The binder covers a stretch of helix, strand and loop on a bacterial metal-binding protein, where hydrophobic side chains lie among charged ones.

Target sequence: MRIPFVEIPPEGIRCDISDVSWFPAHEVDRIGPLKATVFLQRKAARVLVSGSISVTFLFDCDRCLGRFELPSSLDFKLDVEFADPTSLAREHTCSHSEMDTMFVAEPVIDVHGILRQQVLLSVPEKKLCAEECRGLCMRCGADLNQGPCGCDRQEKITPFSVLKDLAKG

The starting binder is a 78-residue minibinder, and edits use its numbering.

Starting sequence: SIPMIEMLQEVNARMQADLQARLDDVIAQAEELERQGKEESPEYQELRRQIAFLALQMLFVAEVVMTLIEREIERMNQ

Folding the sequences together gives this model.
């Protein structure tokens, strides 16, 4: 879905995105409905892009490796600027501190590309199923959120057992 | 033209320096919140988002300028 700057009026246009094929399914999993709305407004040589995305992510927890759902509502505002060589030579970049600026090589809004980018930027660095997730036992791999494991097994790896193996070598 | 390519390279250097300075500032603010143990605060999460976005914009600006340089080189070879 590519919209030239010249087709975007100063009063703006609203796009309700029913197509879900733009979602970055190779990078992140989702479940259930995906909804997106975008508002495009031409501001001289720039386009203001604002939108919202409603999605439920599917992640593997970084501590216990359990699969969990994360319902998410993403809101964004971008000031998209066409990098025209004449304009670049004359202009100093002074954007508002509260608004992200995106540069493009063609005066065209790639709506699906922007939506895909916003989803990827929202993916948390740590993916935890709960704040208090206990994770896996380092010895047996048991999920400690399901209760204590039985890591009082008869034989444990100790400094003595390692030293014994090296002495026989 | 060669003067056009040189101008595009200078613009890229200026924009990269600008973005890098903003990125360094946001990183410093995020590091201060880490020292305070505020990694779960909304302020910290917003700084992390800004870091990711600024880093991405540095890549996009380089790609945009490179595209313009490549087009100019092709124009010169015709």
């Amino acid at each position: 879905m590519r919209i030239p700057f010249v087709e975007i009026p100063p009063e703006g246009i609203r796009c309700d995105i029913s197509d879900v094929s733009w979602f970055p399914a190779h990078e992140v999993d989702r479940i259930g409905p995906l909804k997106a709305t975008v508002f495009l407004q031409r501001k001289a040589a720039r386009v203001l892009v604002s939108g919202s995305i409603s999605v439920t992510f599917l992640f593997d927890c970084d501590r216990c490796l359990g699969r969990f759902e994360l319902p998410s509502s993403l809101d964004f505002k971008l000031d998209v600027e066409f990098a025209d060589p004449t304009s670049l030579a004359r202009e100093h970049t002074c954007s508002h501190s509260e608004m992200d600026t995106m540069f493009v090589a063609e005066p065209v809004i790639d709506v699906h590309g922007i939506l895909r980018q916003q989803v990827l930027l929202s993916v948390p660095e740590k993916k935890l199923c709960a704040e208090e997730c206990r994770g896996l036992c380092m010895r047996c791999g048991a999920d400690l959120n399901q209760g204590p494991c039985g890591c009082d097994r008869q034989e444990k790896i100790t400094p003595f057992s390692v030293l014994k193996d090296l002495a026989k070598g | 033209s060669i003067p056009m390519i040189e101008m595009l390279q200078e613009v890229n250097a200026r924009m990269q320096a600008d973005l890098q300075a903003r990125l360094d500032d946001v990183i410093a603010q995020a590091e201060e919140l880490e020292r305070q143990g505020k990694e779960e605060s909304p302020e910290y999460q917003e700084l992390r988002r800004q870091i990711a976005f600024l880093a991405l914009q540095m890549l996009f600006v380089a790609e945009v300028v490179m595209t313009l340089i490549e087009r100019e080189i092709e124009r010169m070879n015709q």

All structures are modelled, and each effect comes from comparing computed interfaces, with nothing measured.

## Design 1: E40F and A52K

Engineered into the starting binder, E40F and A52K are predicted to tighten binding greatly. The start cannot be placed confidently on the target. Now F40, in a binder loop, packs against target K126 and L128. K52, in helix 2, lies against target L121, hydrogen-bonds to the backbone of L121 and V123, and forms a salt bridge with E125. Either edit could contribute, and both carry forward as the running best.

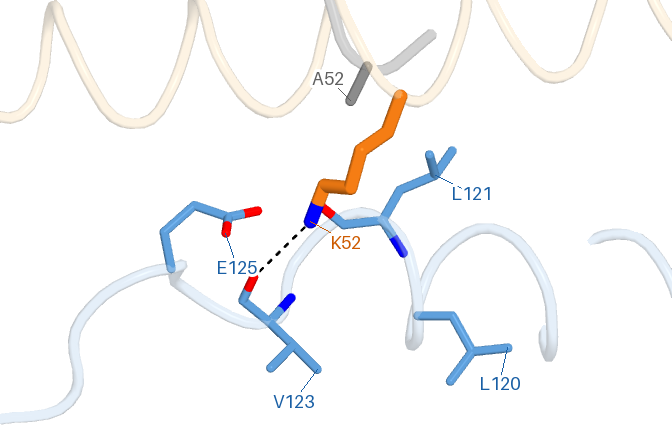
A52K near target L120, L121, V123 and E125, with the old side chain gray, the new one orange and target residues blue. Dashes in these pictures mark polar contacts in a single prediction; the text counts only contacts that most of the models share.

## Design 2: F40V and L56F

Together, F40V and L56F weaken predicted binding. V40 trades the ring's contacts with target K126 and L128 for one with E131. In helix 2, F56 keeps leucine's contact with target Q117 and adds L121, while binder K52 gains a hydrogen bond to the target's L120 backbone. These gains may not offset the lost loop packing. Neither edit is kept.

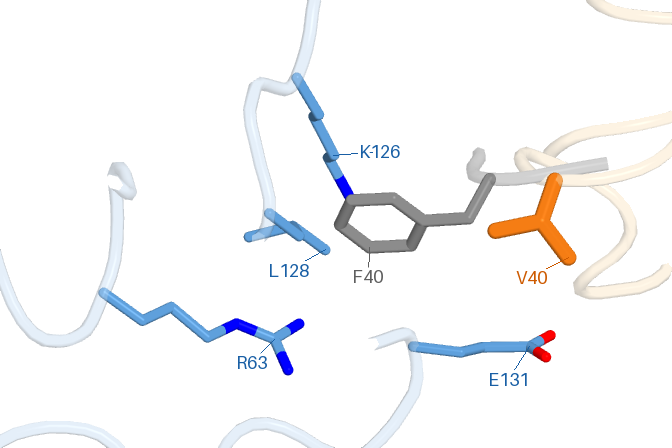
F40V with target R63, K126, L128 and E131.

## Design 3: F40G and L56R

In this binder, F40G and L56R sharply reduce predicted binding. Glycine gives up the packing on target K126 and L128, and R56 only grazes Q117 and L121. Binder V11, M15 and F53 gain contacts, but F60, V64 and T67 lose theirs with target M102, V104 and A105. Both the missing ring and a charge beside hydrophobic surface could be costly. The pair is dropped.

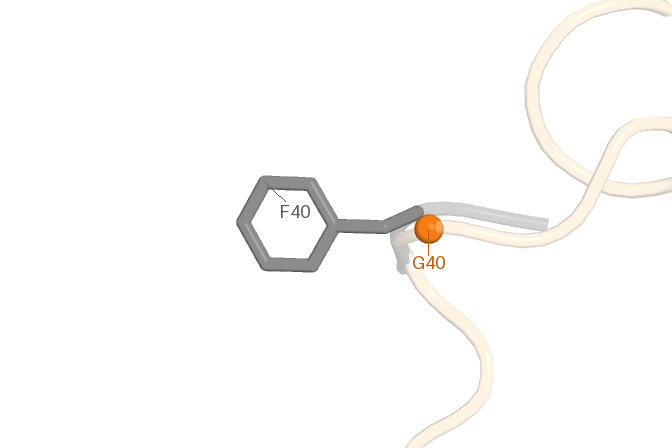
F40G, with the old binder overlaid on the new pose and no target residue near enough to draw.

## Design 4: R49I and F60L

If you make R49I and F60L, both in helix 2, predicted binding goes down. R49 pairs with target D100 and packs on L121, whereas isoleucine cannot form a salt bridge and only brushes L121 and S122. L60 loses phenylalanine's contact with target M102 and scarcely reaches Q117. Either loss could explain the decline, and the running best stands.

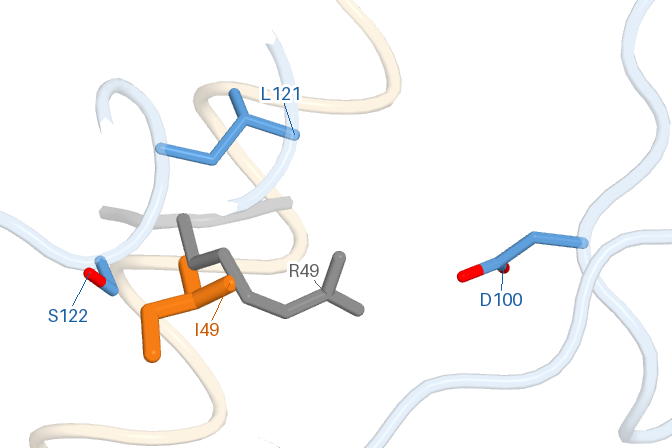
R49I with target D100, L121 and S122.

## Design 5: M7A and R48I

Introduced into the running best, M7A and R48I are predicted to preserve binding. In helix 1, alanine retains little of methionine's contact with target A89. In helix 2, I48 still touches target E125 but loses arginine's salt bridge. Binder K52 gains packing on E125 and loses its hydrogen bond to target L121. Neither original side chain seems essential, but the edits are not adopted.

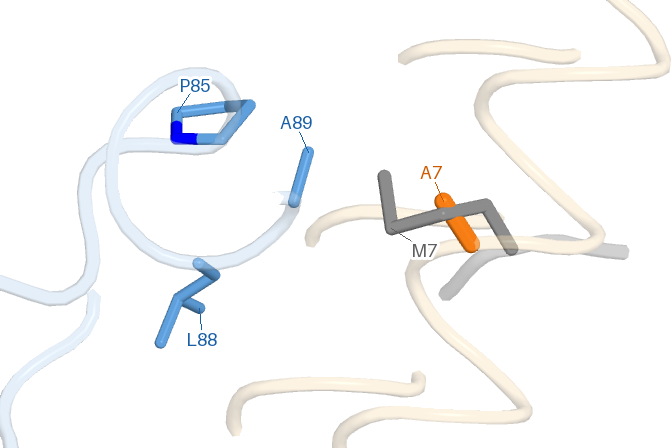
M7A with target P85, L88 and A89.

## Design 6: R49I and Q57E

R49I with Q57E weakens predicted binding severely. No reliable pose remains, so only the old contacts are informative: R49 with target D100 and L121, and Q57, also in helix 2, with M102. Removing a positive charge and adding a negative one may be unfavorable near the acidic D100. Both edits are discarded.

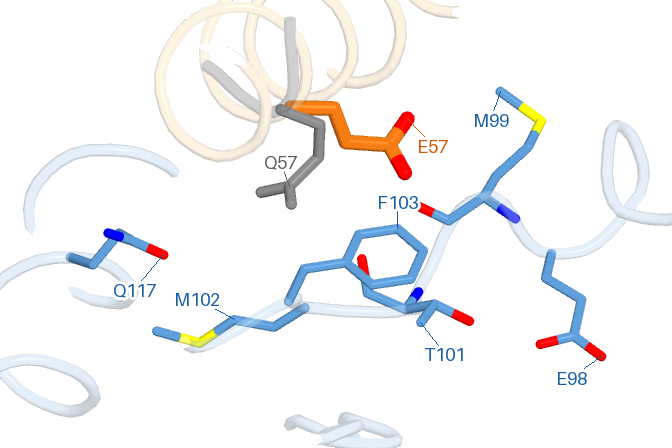
Q57E with target E98, M99, T101, M102, F103 and Q117.

## Design 7: E39F and L68V

In this binder, E39F and L68V do not appreciably alter predicted binding. In the loop, F39 packs against target K126, which glutamate only skims. Toward the end of helix 2, the smaller V68 maintains leucine's contact with target P85. The added packing brings no evident net benefit, and the running best is retained.

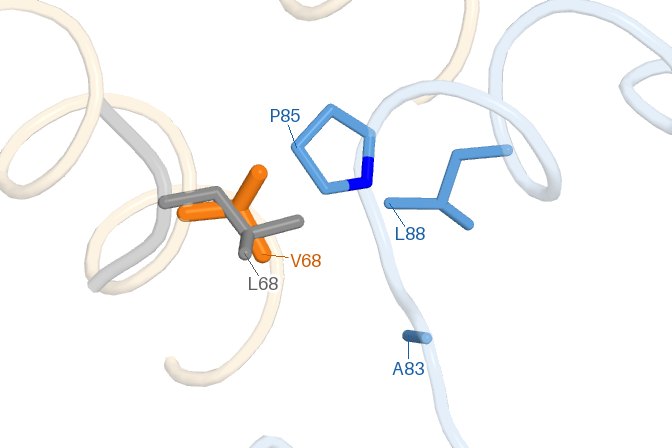
L68V with target A83, P85 and L88.

## Design 8: F40E and L68I

If you make F40E and L68I, predicted binding falls steeply. Position 40 leaves target K126 and L128, position 68 leaves P85, and the pose shifts. Binder L56 gains target L121, but T67 and R71 lose their contacts with A105. Since the similarly branched valine is tolerated at 68 in design 7, glutamate replacing a hydrophobic group is the likelier cause. Neither edit carries forward.

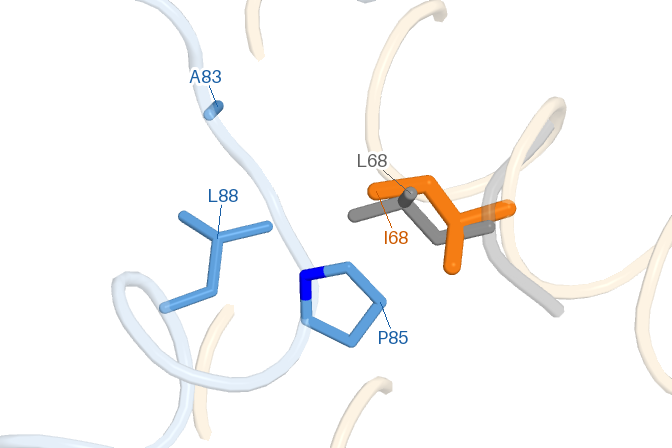
L68I with target A83, P85 and L88.

## Design 9: M7Y and V11L

Placed in helix 1 of the running best, M7Y and V11L are predicted to loosen binding. Y7 exchanges target A89 for packing and a backbone hydrogen bond at L88, while L11 loses valine's contact with L88. Binder V61 gains target F103, but T67 and R71 release A105, and R71 loses its salt bridge with E106. The added bulk may displace this end of helix 2. The edits are set aside.

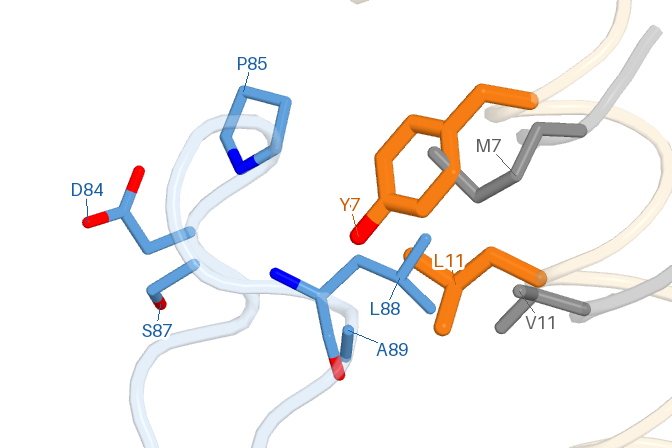
M7Y and V11L with target D84, P85, S87, L88 and A89.

## Design 10: F40H and F53I

F40H and F53I together weaken predicted binding drastically, leaving no dependable pose. In the running best, F40 rests on target K126 and L128, and F53, in helix 2, spans L78, D100 and L121. Histidine is more polar and isoleucine has less reach, so both hydrophobic patches may suffer. Both phenylalanines stay.

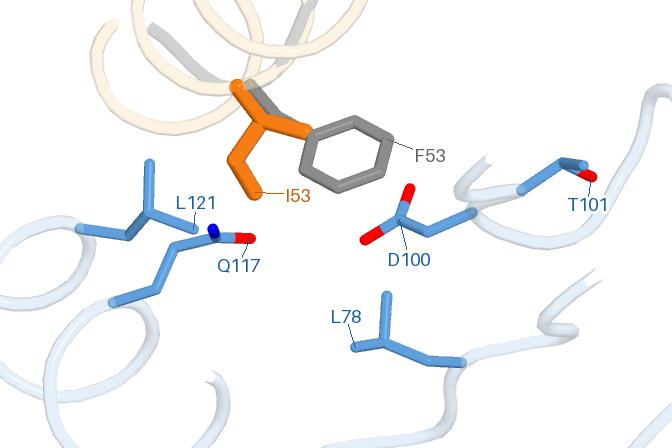
F53I, overlaid on the earlier design's pose, with target L78, D100, T101, Q117 and L121.

## Design 11: F40M and R48H

In this binder, F40M and R48H boost predicted binding. M40 keeps the contact with target L128 and touches E131 in place of K126. H48 packs against target E125 without arginine's salt bridge. Flexible, hydrophobic methionine may fit the target loop better than a rigid ring, though this pair alone cannot assign the credit. Both edits enter the running best.

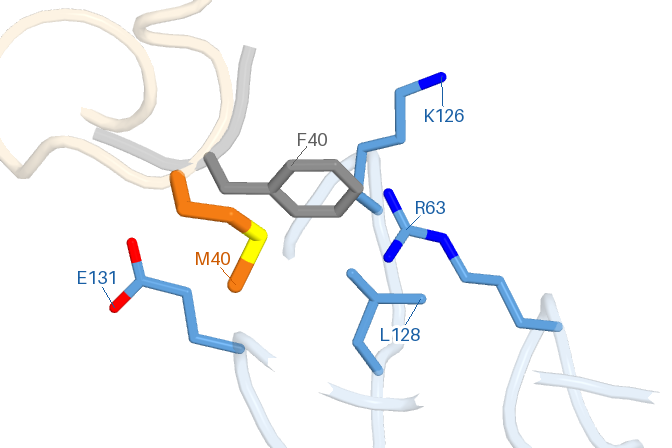
F40M with target R63, K126, L128 and E131.

## Design 12: R22S and F53G

If you make R22S and F53G, predicted binding drops. Neither arginine nor serine at 22, in helix 1, touches the target consistently. G53 loses the ring's packing on target L78 and D100 and hardly meets L121, although binder M4 gains P85. The lost ring is the more plausible cause, and glycine may also destabilize the helix. The pair is not kept.

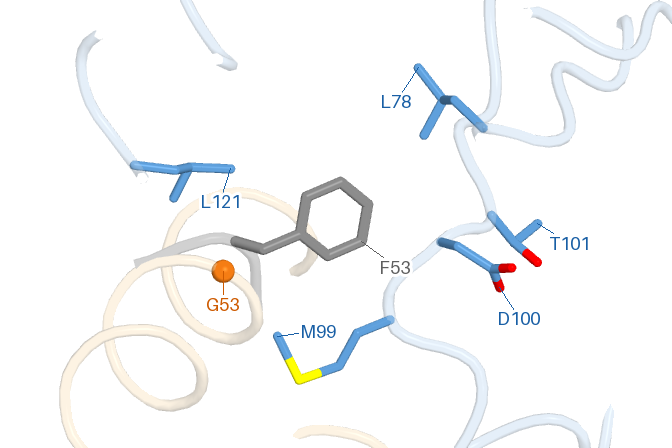
F53G with target L78, M99, D100, T101 and L121.

## Design 13: F60N

Engineered into the running best, F60N is predicted to tighten binding greatly. Like phenylalanine, asparagine packs on target M102, but it also contacts F103 and hydrogen-bonds to its backbone. Binder M4 gains target P85, and K52 gains a hydrogen bond to the L120 backbone. The small amide probably satisfies an exposed strand edge, which neither phenylalanine nor leucine can do with its side chain. This edit carries forward.

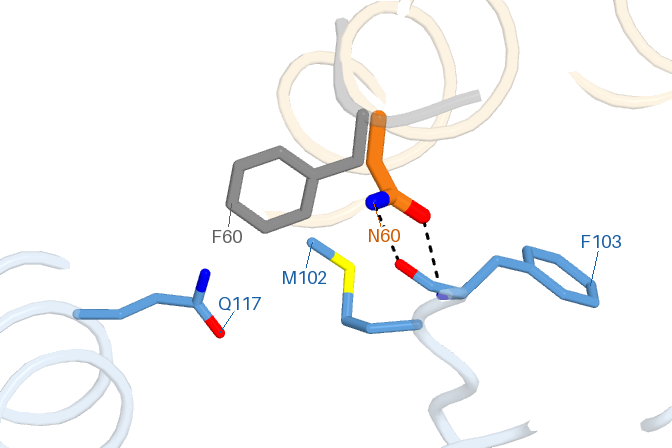
F60N with target M102, F103 and Q117.

## Design 14: H48R

H48R leaves predicted binding essentially unchanged. Arginine keeps histidine's packing on target E125 and restores the salt bridge, while binder E39 loses one with target K126. The similar outcomes suggest that the gain in design 11 comes mainly from M40. H48 remains.

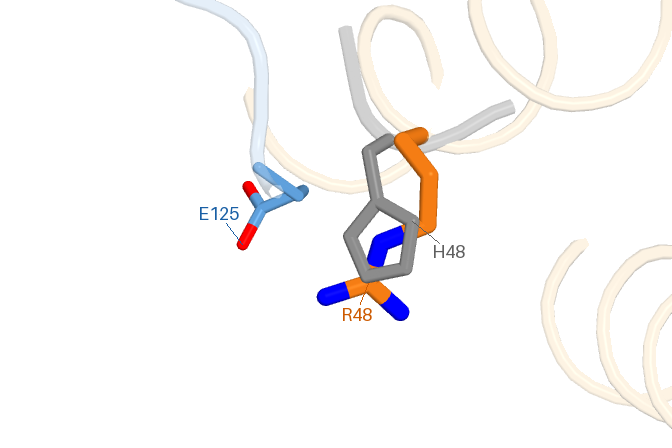
H48R with target E125.

## Design 15: V61L

In this binder, V61L makes little difference to predicted binding. Valine, in helix 2, packs against target F103, which leucine only glances. Binder V64 also loses F103, and K52 loses its hydrogen bond to target L120. The contacts do not explain why these losses cost so little. V61 stays.

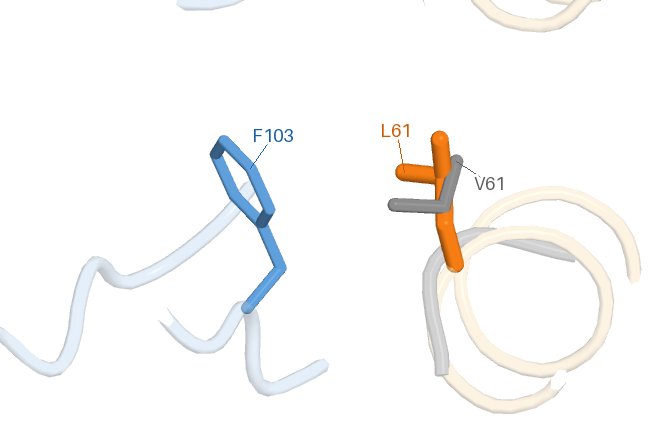
V61L with target F103.

## Design 16: D18L

If you make D18L, predicted binding stays about the same. In helix 1, aspartate packs against target H96 and hydrogen-bonds to it, whereas leucine makes only slight contact with H92. That hydrogen bond may be worth little because water competes for it. D18 is retained.

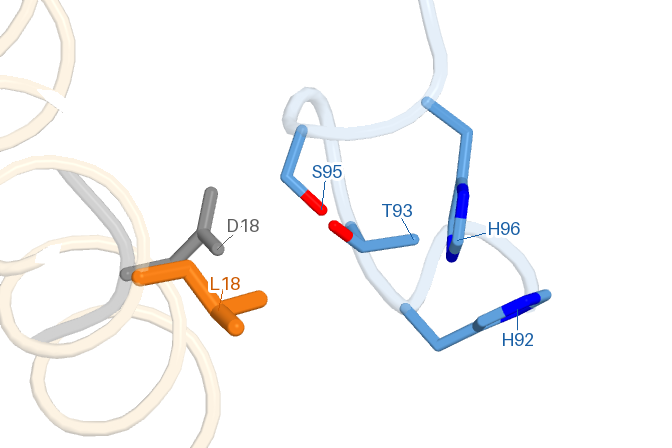
D18L with target H92, T93, S95 and H96.

## The best design and what the target favors

Design 13 is the best overall, differing from the start by E40M, R48H, A52K and F60N. It has a confidently modelled interface and far stronger predicted binding.

Final sequence: SIPMIEMLQEVNARMQADLQARLDDVIAQAEELERQGKEMSPEYQELHRQIKFLALQMLNVAEVVMTLIEREIERMNQ

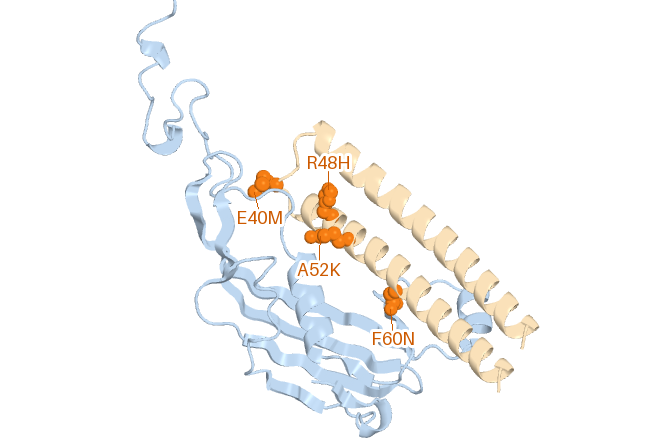
The final complex, with the target pale blue, the binder pale orange and side chains that differ from the start as orange spheres.

The predictions favor an interface carried by helix 2 and the preceding loop. Binder position 60 has the clearest preference, for a small amide that hydrogen-bonds to the backbone of target F103. Evidence elsewhere comes largely from paired edits. Position 40 suits a long hydrophobic side chain against target L128, with methionine apparently ahead of phenylalanine. Lysine at 52 reaches the backbone of target L120, L121 and V123 as well as E125. Arginine at 49 complements target D100, and an aromatic ring at 53 covers L78 and L121.

Binder Q57, V64, T67 and R71 extend the interface along target T101 to E106, while helix 1 rests on P85, L88 and A89. Binder positions 18, 48 and 61 tolerate the substitutions tried. The predictions disfavor designs with small or polar residues at 40, no arginine at 49, no ring at 53, larger or charged residues at 56, an acid at 57, or added bulk at both 7 and 11.